# Fitting a minibinder to a PadR family regulator

This site poses a problem of mixed chemistry. Arginines on a pair of strands offer positive charge, while the neighboring helices present tyrosines, a methionine and a proline. A binder has to meet both kinds of surface, and any polar group it buries must make up for the water it sheds.

The target is a bacterial DNA-binding transcriptional regulator of the PadR family, and the binder is a helical miniprotein of 75 residues. Structures and outcomes here all come from computation, and none is a laboratory measurement.

Target sequence: MSMQEPTFLVLTTLAGPPLHGYGIMQAVAELSDGTVTIRPGTLYAALDRLTGEGVVEVAREEHTSGGRLRRYYQLTPHGSQMLHTEAQHRRRLAGIAVRRLSALGGPSATAPVPHPA

Starting binder: SEKRRQFLAELRARFRKYGVSARQGRAVERATATWSNRIDDSLLDHIEAQENKPGGIQNPRDFLRAVAQFRRMLQ

A model of the two together, with the target as the first chain:
């Protein structure tokens, strides 16, 4: 089972300071240069699921000037490890693609291409 | 519900602040009638983000543009 790109981006945005839901939506758009936008309903369904799976958690809550409660999310240790594993997997696949493209018309077939761990 | 009433109060305060007409305000309220509380809150966060930009929201057109931007995100 592979991680969907929107989920990967959500977790990546949380590999930093905690963010609230709207902040996560903005960060996903920025990280993808606008090519991925997450609809608000889809995001909150994903956050609920990831929370239930122990991948993310509420780091803190604060009140806005209007008195609304705003939740900030962060990765759990399990979520951090899950993201790390997925990032390594994607790096390995990207390396394979680059090596195969190089072999078609690239410089030298004798140069080893490192495998990311 | 109480959270819906709080949301509408925050919207209506902005209708007054920016000069949004009663007709346009009612249209915004109708557009949000089926939204969940978290979607309601996300609209308010979006509006706050626009308010905090250089130039901000200065008139009813700016406000309604911000609402329309958020509604497109829901599609």
């Amino acid at each position: 089972m592979s991680m969907q790109e929107p989920t990967f981006l959500v977790l990546t945005t949380l590999a930093g300071p905690p963010l609230h839901g709207y902040g996560i939506m903005q960060a996903v758009a920025e990280l993808s240069d606008g090519t991925v936008t997450i609809r608000p309903g889809t995001l909150y369904a994903a956050l609920d699921r990831l929370t239930g799976e122990g991948v993310v958690e509420v780091a803190r809550e604060e009140h806005t000037s209007g008195g609304r409660l705003r939740r900030y999310y962060q990765l759990t240790p399990h979520g951090s490890q899950m993201l790390h594993t997925e990032a390594q997997h994607r790096r390995r696949l990207a390396g394979i693609a680059v090596r195969r493209l190089s072999a078609l018309g690239g410089p030298s077939a004798t140069a080893p291409v490192p495998h990311p761990a | 519900s109480e959270k819906r009433r709080q949301f509408l109060a925050e919207l209506r305060a902005r209708f007054r602040k920016y000069g949004v007409s009663a007709r346009q305000g009612r249209a915004v309220e109708r557009a949000t009638a089926t939204w969940s509380n978290r979607i309601d809150d996300s609209l308010l966060d979006h509006i706050e983000a626009q308010e905090n930009k250089p130039g901000g929201i200065q008139n009813p057109r700016d406000f309604l543009r911000a609402v329309a931007q958020f509604r497109r995100m829901l599609q």

At the start, the binder's third helix runs past the target's Y22, P40 and Y44 and sets acidic side chains against target R68 and R70. Its first helix also reaches R68, and its fourth meets target M25 and P40. Every substitution is made in the binder, on the best design so far, and is carried forward only if the variant is predicted to improve on that design.

## 1. Binder positions 46 and 70

Problem: Which way does predicted binding move with H46→K/F70→V?

Solution: Sharply downward, and the model can no longer place the binder reliably. Binder H46, in helix 3, hydrogen-bonds to target Y22 and lies against it, while F70, in helix 4, rests on target P40. Lysine lacks histidine's flat ring, and valine has much less reach than phenylalanine. Either loss could be responsible.

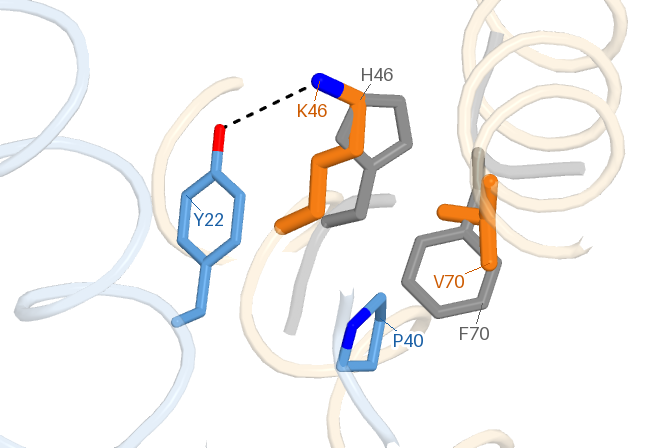
H46→K/F70→V beside target Y22 and P40, with old side chains in gray, new ones in orange and target residues in blue. In every panel, a dashed line is a polar contact in that particular model; the discussion ignores those that don't recur across predictions.

## 2. Binder position 41

Problem: What is the call on D41→Y: keep, cut or indifferent?

Solution: Indifferent; predicted binding is about flat, so the starting design stays. Both aspartate and tyrosine at this helix 3 position lean on target R68. The aspartate forms no salt bridge there, which may be why its charge is dispensable.

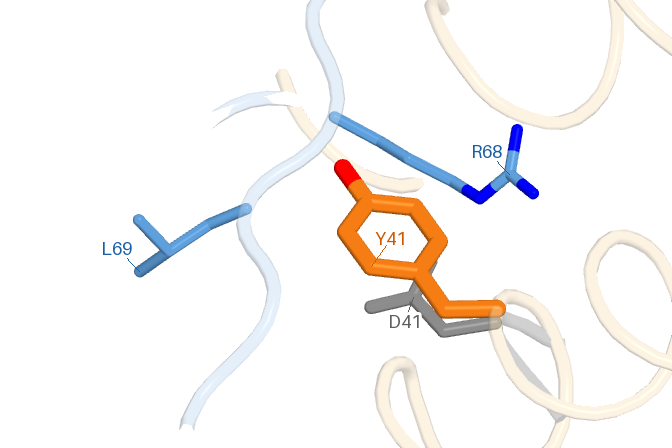
D41→Y with target R68 and L69.

## 3. Binder positions 45, 48 and 49

Problem: Does D45→L/E48→Y/A49→S help or harm predicted binding?

Solution: It harms it badly, leaving no trustworthy model of the complex. In helix 3, D45 and E48 each form salt bridges with target R68 and R70. D45 also sits against target H20 and Y22, and A49 against Y22. Neutralizing both acids plausibly leaves the arginines without partners, though the serine may contribute too.

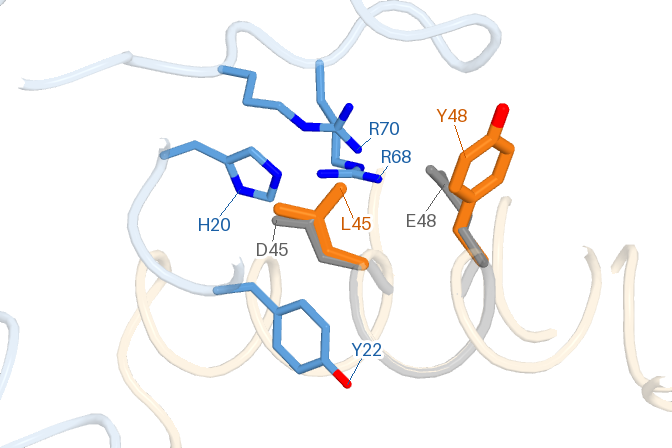
D45→L and E48→Y, overlaid on the earlier design's pose, with target H20, Y22, R68 and R70.

## 4. Binder positions 38 and 44

Problem: True or false: with R38→K/L44→W, predicted binding falls short of the best design so far.

Solution: True, by a wide margin, and the binder's placement becomes uncertain. In helix 3, R38 lies on target Y44 and pairs with target D48, while L44 touches target R68. Lysine preserves the charge, so crowding by the bulky tryptophan is a reasonable suspicion, but neither substitution is tested alone.

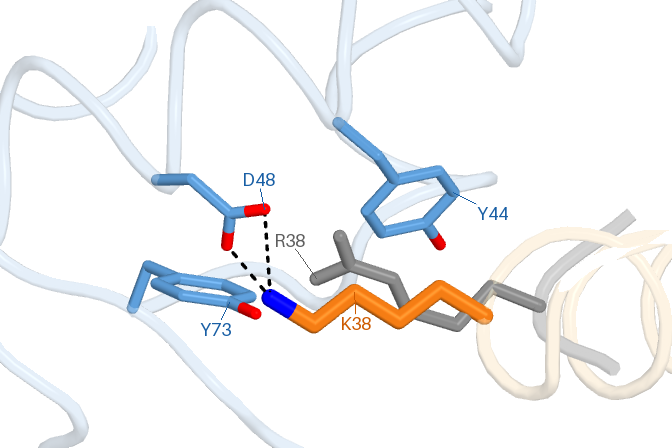
R38→K with target Y44, D48 and Y73.

## 5. Binder positions 38 and 41

Problem: In which direction does R38→D/D41→G shift predicted binding?

Solution: Upward, and this variant becomes the best design so far. Binder D38 still meets target Y44 but gives up the salt bridge to target D48, and binder G41 only grazes target R68. Elsewhere, binder E10 gains contact with target G66, and binder M73 with target P40.

The local losses do not explain the gain; perhaps smaller side chains let the binder settle differently. Whichever substitution matters more, the salt bridge to D48 is evidently optional.

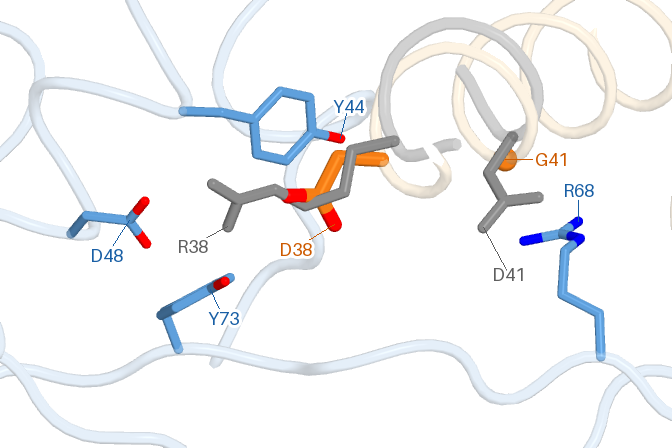
R38→D/D41→G with target Y44, D48, R68 and Y73.

## 6. Binder positions 42, 44 and 45

Problem: Keep, cut or indifferent on S42→D/L44→F/D45→R?

Solution: Cut; predicted binding is far worse, with no dependable docking arrangement. Before the change, binder S42 hydrogen-bonds to target Y44, L44 lies against target R68, and D45 pairs with target R68 and R70. An arginine at 45 would face like charges, an obvious liability. The new acid at 42 and the larger ring at 44 could add to the damage.

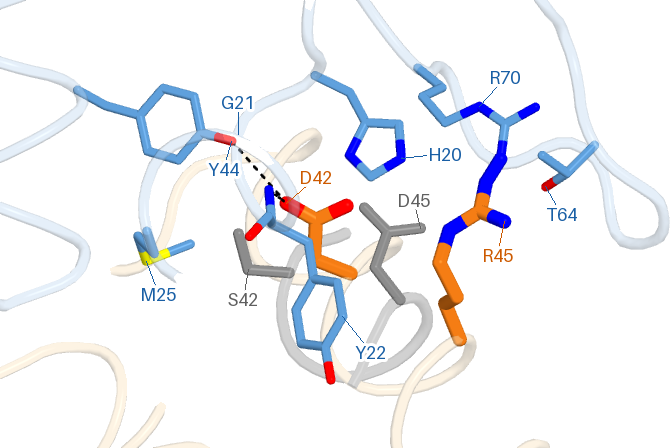
S42→D and D45→R with target H20, G21, Y22, M25, Y44, T64 and R70.

## 7. Binder position 45

Problem: Plainly, is D45→S predicted to help or harm?

Solution: It harms, severely, and the model loses confidence in where the binder sits. This single substitution isolates D45. Serine is small and polar, but it cannot form aspartate's salt bridges to target R68 and R70, and it offers less surface to target H20 and Y22. The carboxylate appears to anchor the interface, which would also fit variants 3 and 6.

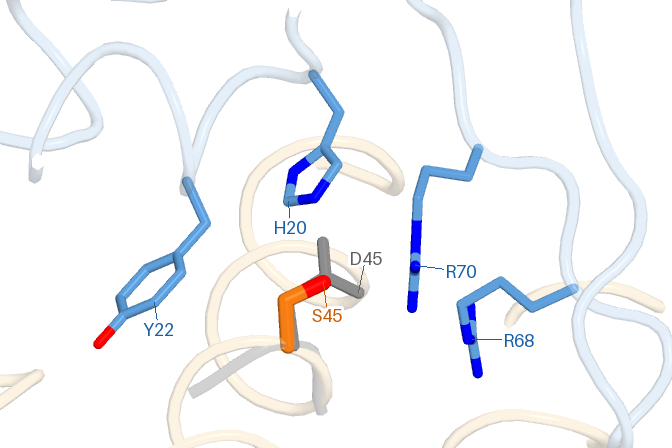
D45→S with target H20, Y22, R68 and R70.

## 8. Binder positions 6, 39 and 45

Problem: True or false: Q6→R/I39→K/D45→S is expected to bind less well than the best design so far.

Solution: True, far less well, and again no convincing complex emerges. Binder Q6, in helix 1, only brushes target G67, while I39, in helix 3, skims target P40, G41 and Y44. Losing the D45 salt bridges is damaging enough alone, so we learn only that the added positive charges do not rescue it.

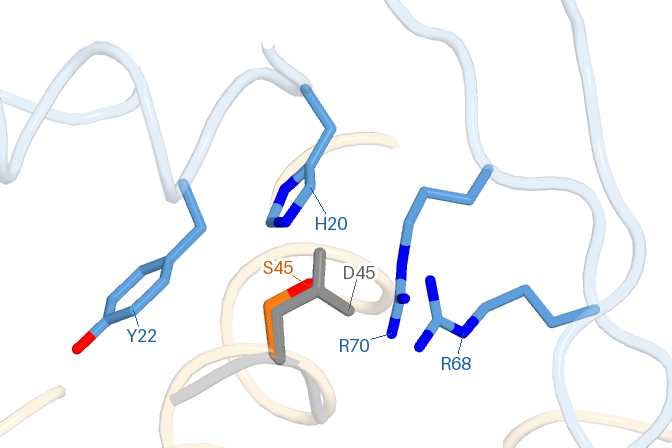
D45→S, superimposed on the earlier design's pose, with target H20, Y22, R68 and R70.

## 9. Binder positions 44 and 49

Problem: Does predicted binding rise, fall or hold with L44→E/A49→G?

Solution: It falls steeply, and the binding geometry is left in doubt. Glutamate near target R68 sounds attractive, but it replaces a leucine that already rests against that arginine. Glycine removes the methyl group touching target Y22 and tends to loosen a helix. Lost nonpolar contact at either position could account for the result.

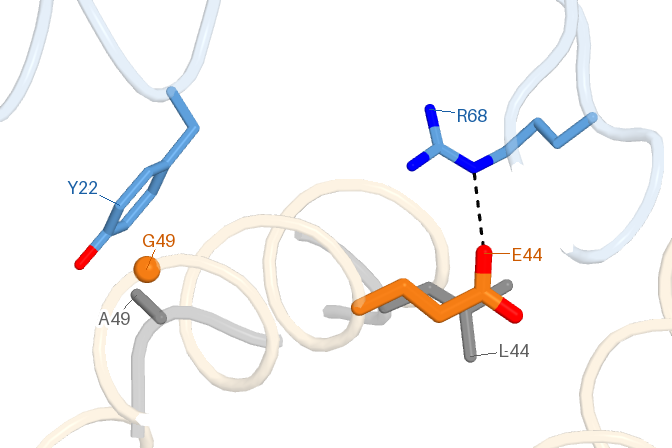
L44→E/A49→G with target Y22 and R68.

## 10. Binder positions 46 and 73

Problem: Should H46→L/M73→I be kept, cut or met with indifference?

Solution: Cut; predicted binding drops a long way, and the model finds no secure placement. Leucine cannot reproduce binder H46's hydrogen bond to target Y22. In helix 4, a branched isoleucine replaces the flexible methionine lying on target P40. Both variants that remove H46 fare poorly, but both also alter helix 4, so the blame remains unassigned.

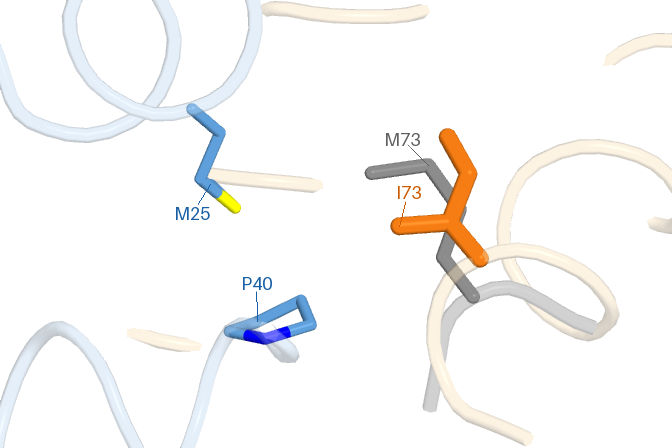
M73→I, laid over the earlier design's pose, with target M25 and P40.

## 11. Binder positions 70 and 73

Problem: Is F70→M/M73→L a help or a harm to predicted binding?

Solution: A considerable harm. Binder F70 and M73 both begin on target P40. Afterward, M70 meets target Y22 instead, while L73 touches target T37 and P40. Both replacements are hydrophobic, so shape seems to matter here. Aromatic rings stack well on proline, and this variant gives up that pairing.

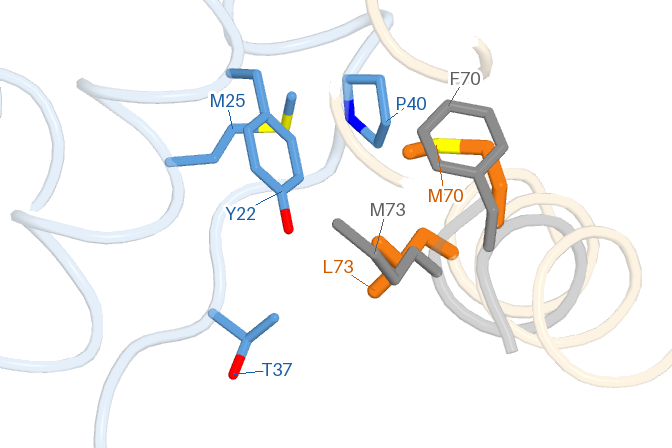
F70→M/M73→L with target Y22, M25, T37 and P40.

## 12. Binder positions 38, 41 and 52

Problem: True or false: D38→N/G41→D/N52→Q weakens predicted binding.

Solution: True; it is expected to bind less well. Binder N38 keeps the contact with target Y44, and the restored D41 only just reaches target R68 and L69. Neither residue at binder position 52 engages the target consistently. Binder E48 even gains a salt bridge to R68, so the contacts do not account for the decline. Partly undoing variant 5 may be the cause.

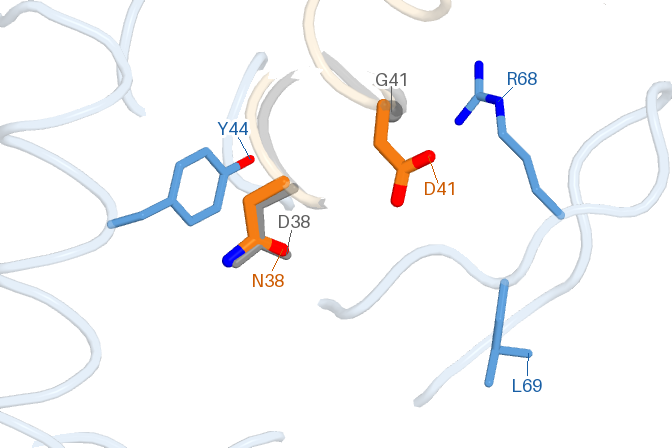
D38→N and G41→D with target Y44, R68 and L69.

## 13. Binder position 42

Problem: What direction does predicted binding take with S42→M?

Solution: Upward, making this the new best design so far. Serine's hydrogen bond to target Y44 goes, and methionine extends from helix 3 to nestle among target G21, Y22, M25, P40 and Y44. The credit belongs to this substitution alone. A long, flexible, nonpolar side chain apparently fills a hollow that serine leaves largely empty, and that seems worth more than the hydrogen bond.

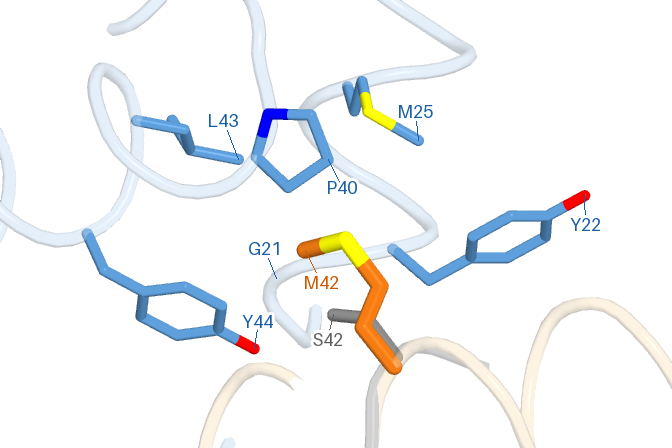
S42→M with target G21, Y22, M25, P40, L43 and Y44.

## 14. Binder positions 11, 40 and 47

Problem: What is the verdict on L11→A/D40→A/I47→V: keep, cut or indifferent?

Solution: Keep; predicted binding improves, and all three substitutions carry forward. Position 11 lies in helix 1 and the others in helix 3, and none has lasting contact with the target before or after. Binder E10, however, gains a hydrogen bond to target T64. Smaller side chains may adjust how the helices sit together, but that is a guess, and no one substitution can be credited.

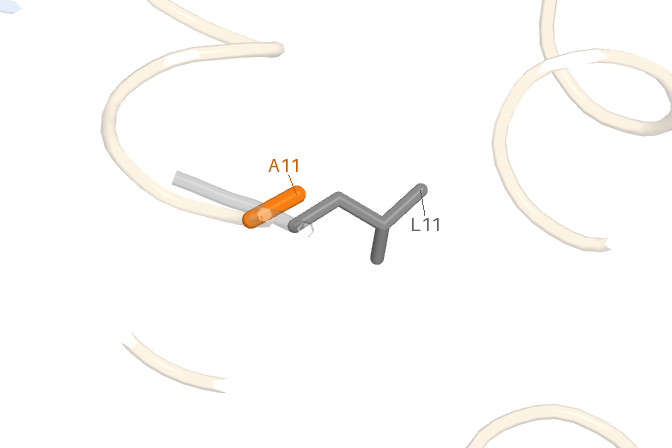
L11→A, with no target residue near enough to be drawn.

## 15. Binder positions 45 and 74

Problem: Does the model see help or harm in D45→E/L74→P?

Solution: Heavy harm. Binder E45 keeps aspartate's contacts with target H20 and Y22 and its salt bridges to target R68 and R70. Binder position 74, in helix 4, moves from target P40 to T37. Target R68 also loses its contact with binder Q6 and its hydrogen bond with the backbone of binder G41. The longer acid may displace R68, or proline may distort the end of the helix.

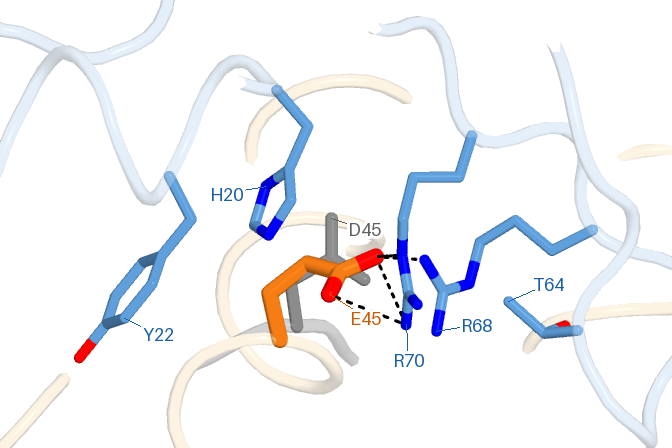
D45→E with target H20, Y22, T64, R68 and R70.

## 16. Binder positions 10, 44 and 73

Problem: True or false: with E10→S/L44→I/M73→E, modelled binding no longer matches the best design so far.

Solution: True, it is much weaker. Binder E10 hydrogen-bonds to target T64, lies against G66 and forms a salt bridge with R68; serine retains only a faint touch on G66. Binder I44 scarcely reaches R68, and Q6 loses its contact there too. Binder E73 gives up methionine's packing on target M25 and merely grazes target R39 and P40. The losses span three helices and may well add up.

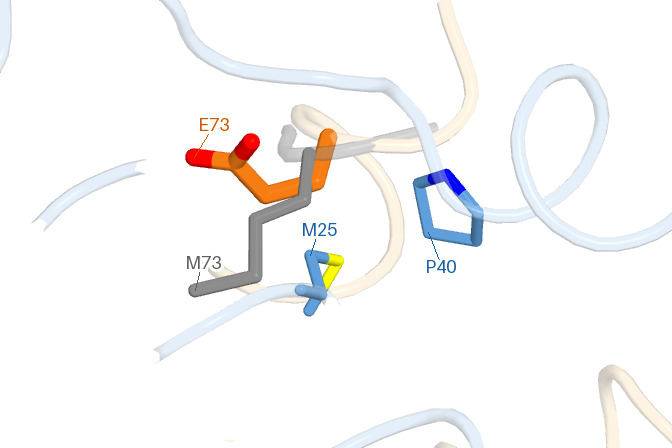
M73→E with target M25 and P40.

## The resulting design

The best design overall is variant 14, which carries L11→A/R38→D/D40→A/D41→G/S42→M/I47→V. It is predicted to bind far better than the starting binder, and its interface is modelled with confidence.

Final binder: SEKRRQFLAEARARFRKYGVSARQGRAVERATATWSNDIAGMLLDHVEAQENKPGGIQNPRDFLRAVAQFRRMLQ

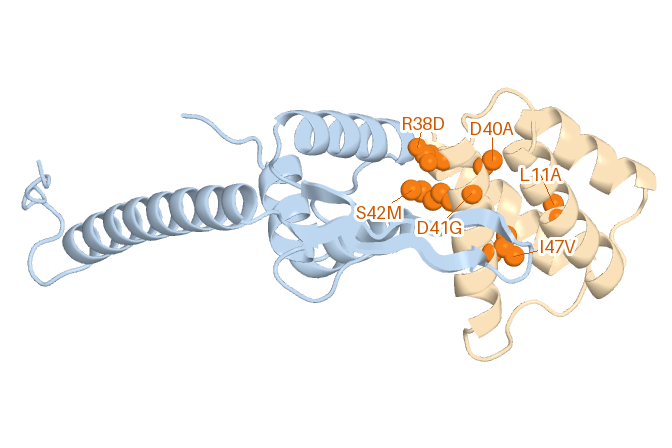
The whole final complex, with the target in pale blue, the binder in pale orange and side chains that differ from the start as orange spheres.

## What this target wants

The predictions favor acids facing target R68 and R70. Binder D45 has the clearest support, with E10 and E48 alongside it. They also favor a flexible hydrophobic side chain, methionine, at binder position 42, between target Y22, M25, P40 and Y44.

Other preferences rest on combined substitutions and are less certain. The model favors retaining binder H46 and A49 against target Y22, L44 against target R68, and F70, M73 and L74 over target P40 and M25. Aspartate at binder position 38 with glycine at 41 works as a pair, and the smaller side chains at 11, 40 and 47 work as a group.

Above all, the predictions argue against removing the negative charge at binder position 45. They also counsel caution with charged residues or proline on the contact face of helix 4, and with assuming that one hydrophobic side chain can stand in for another.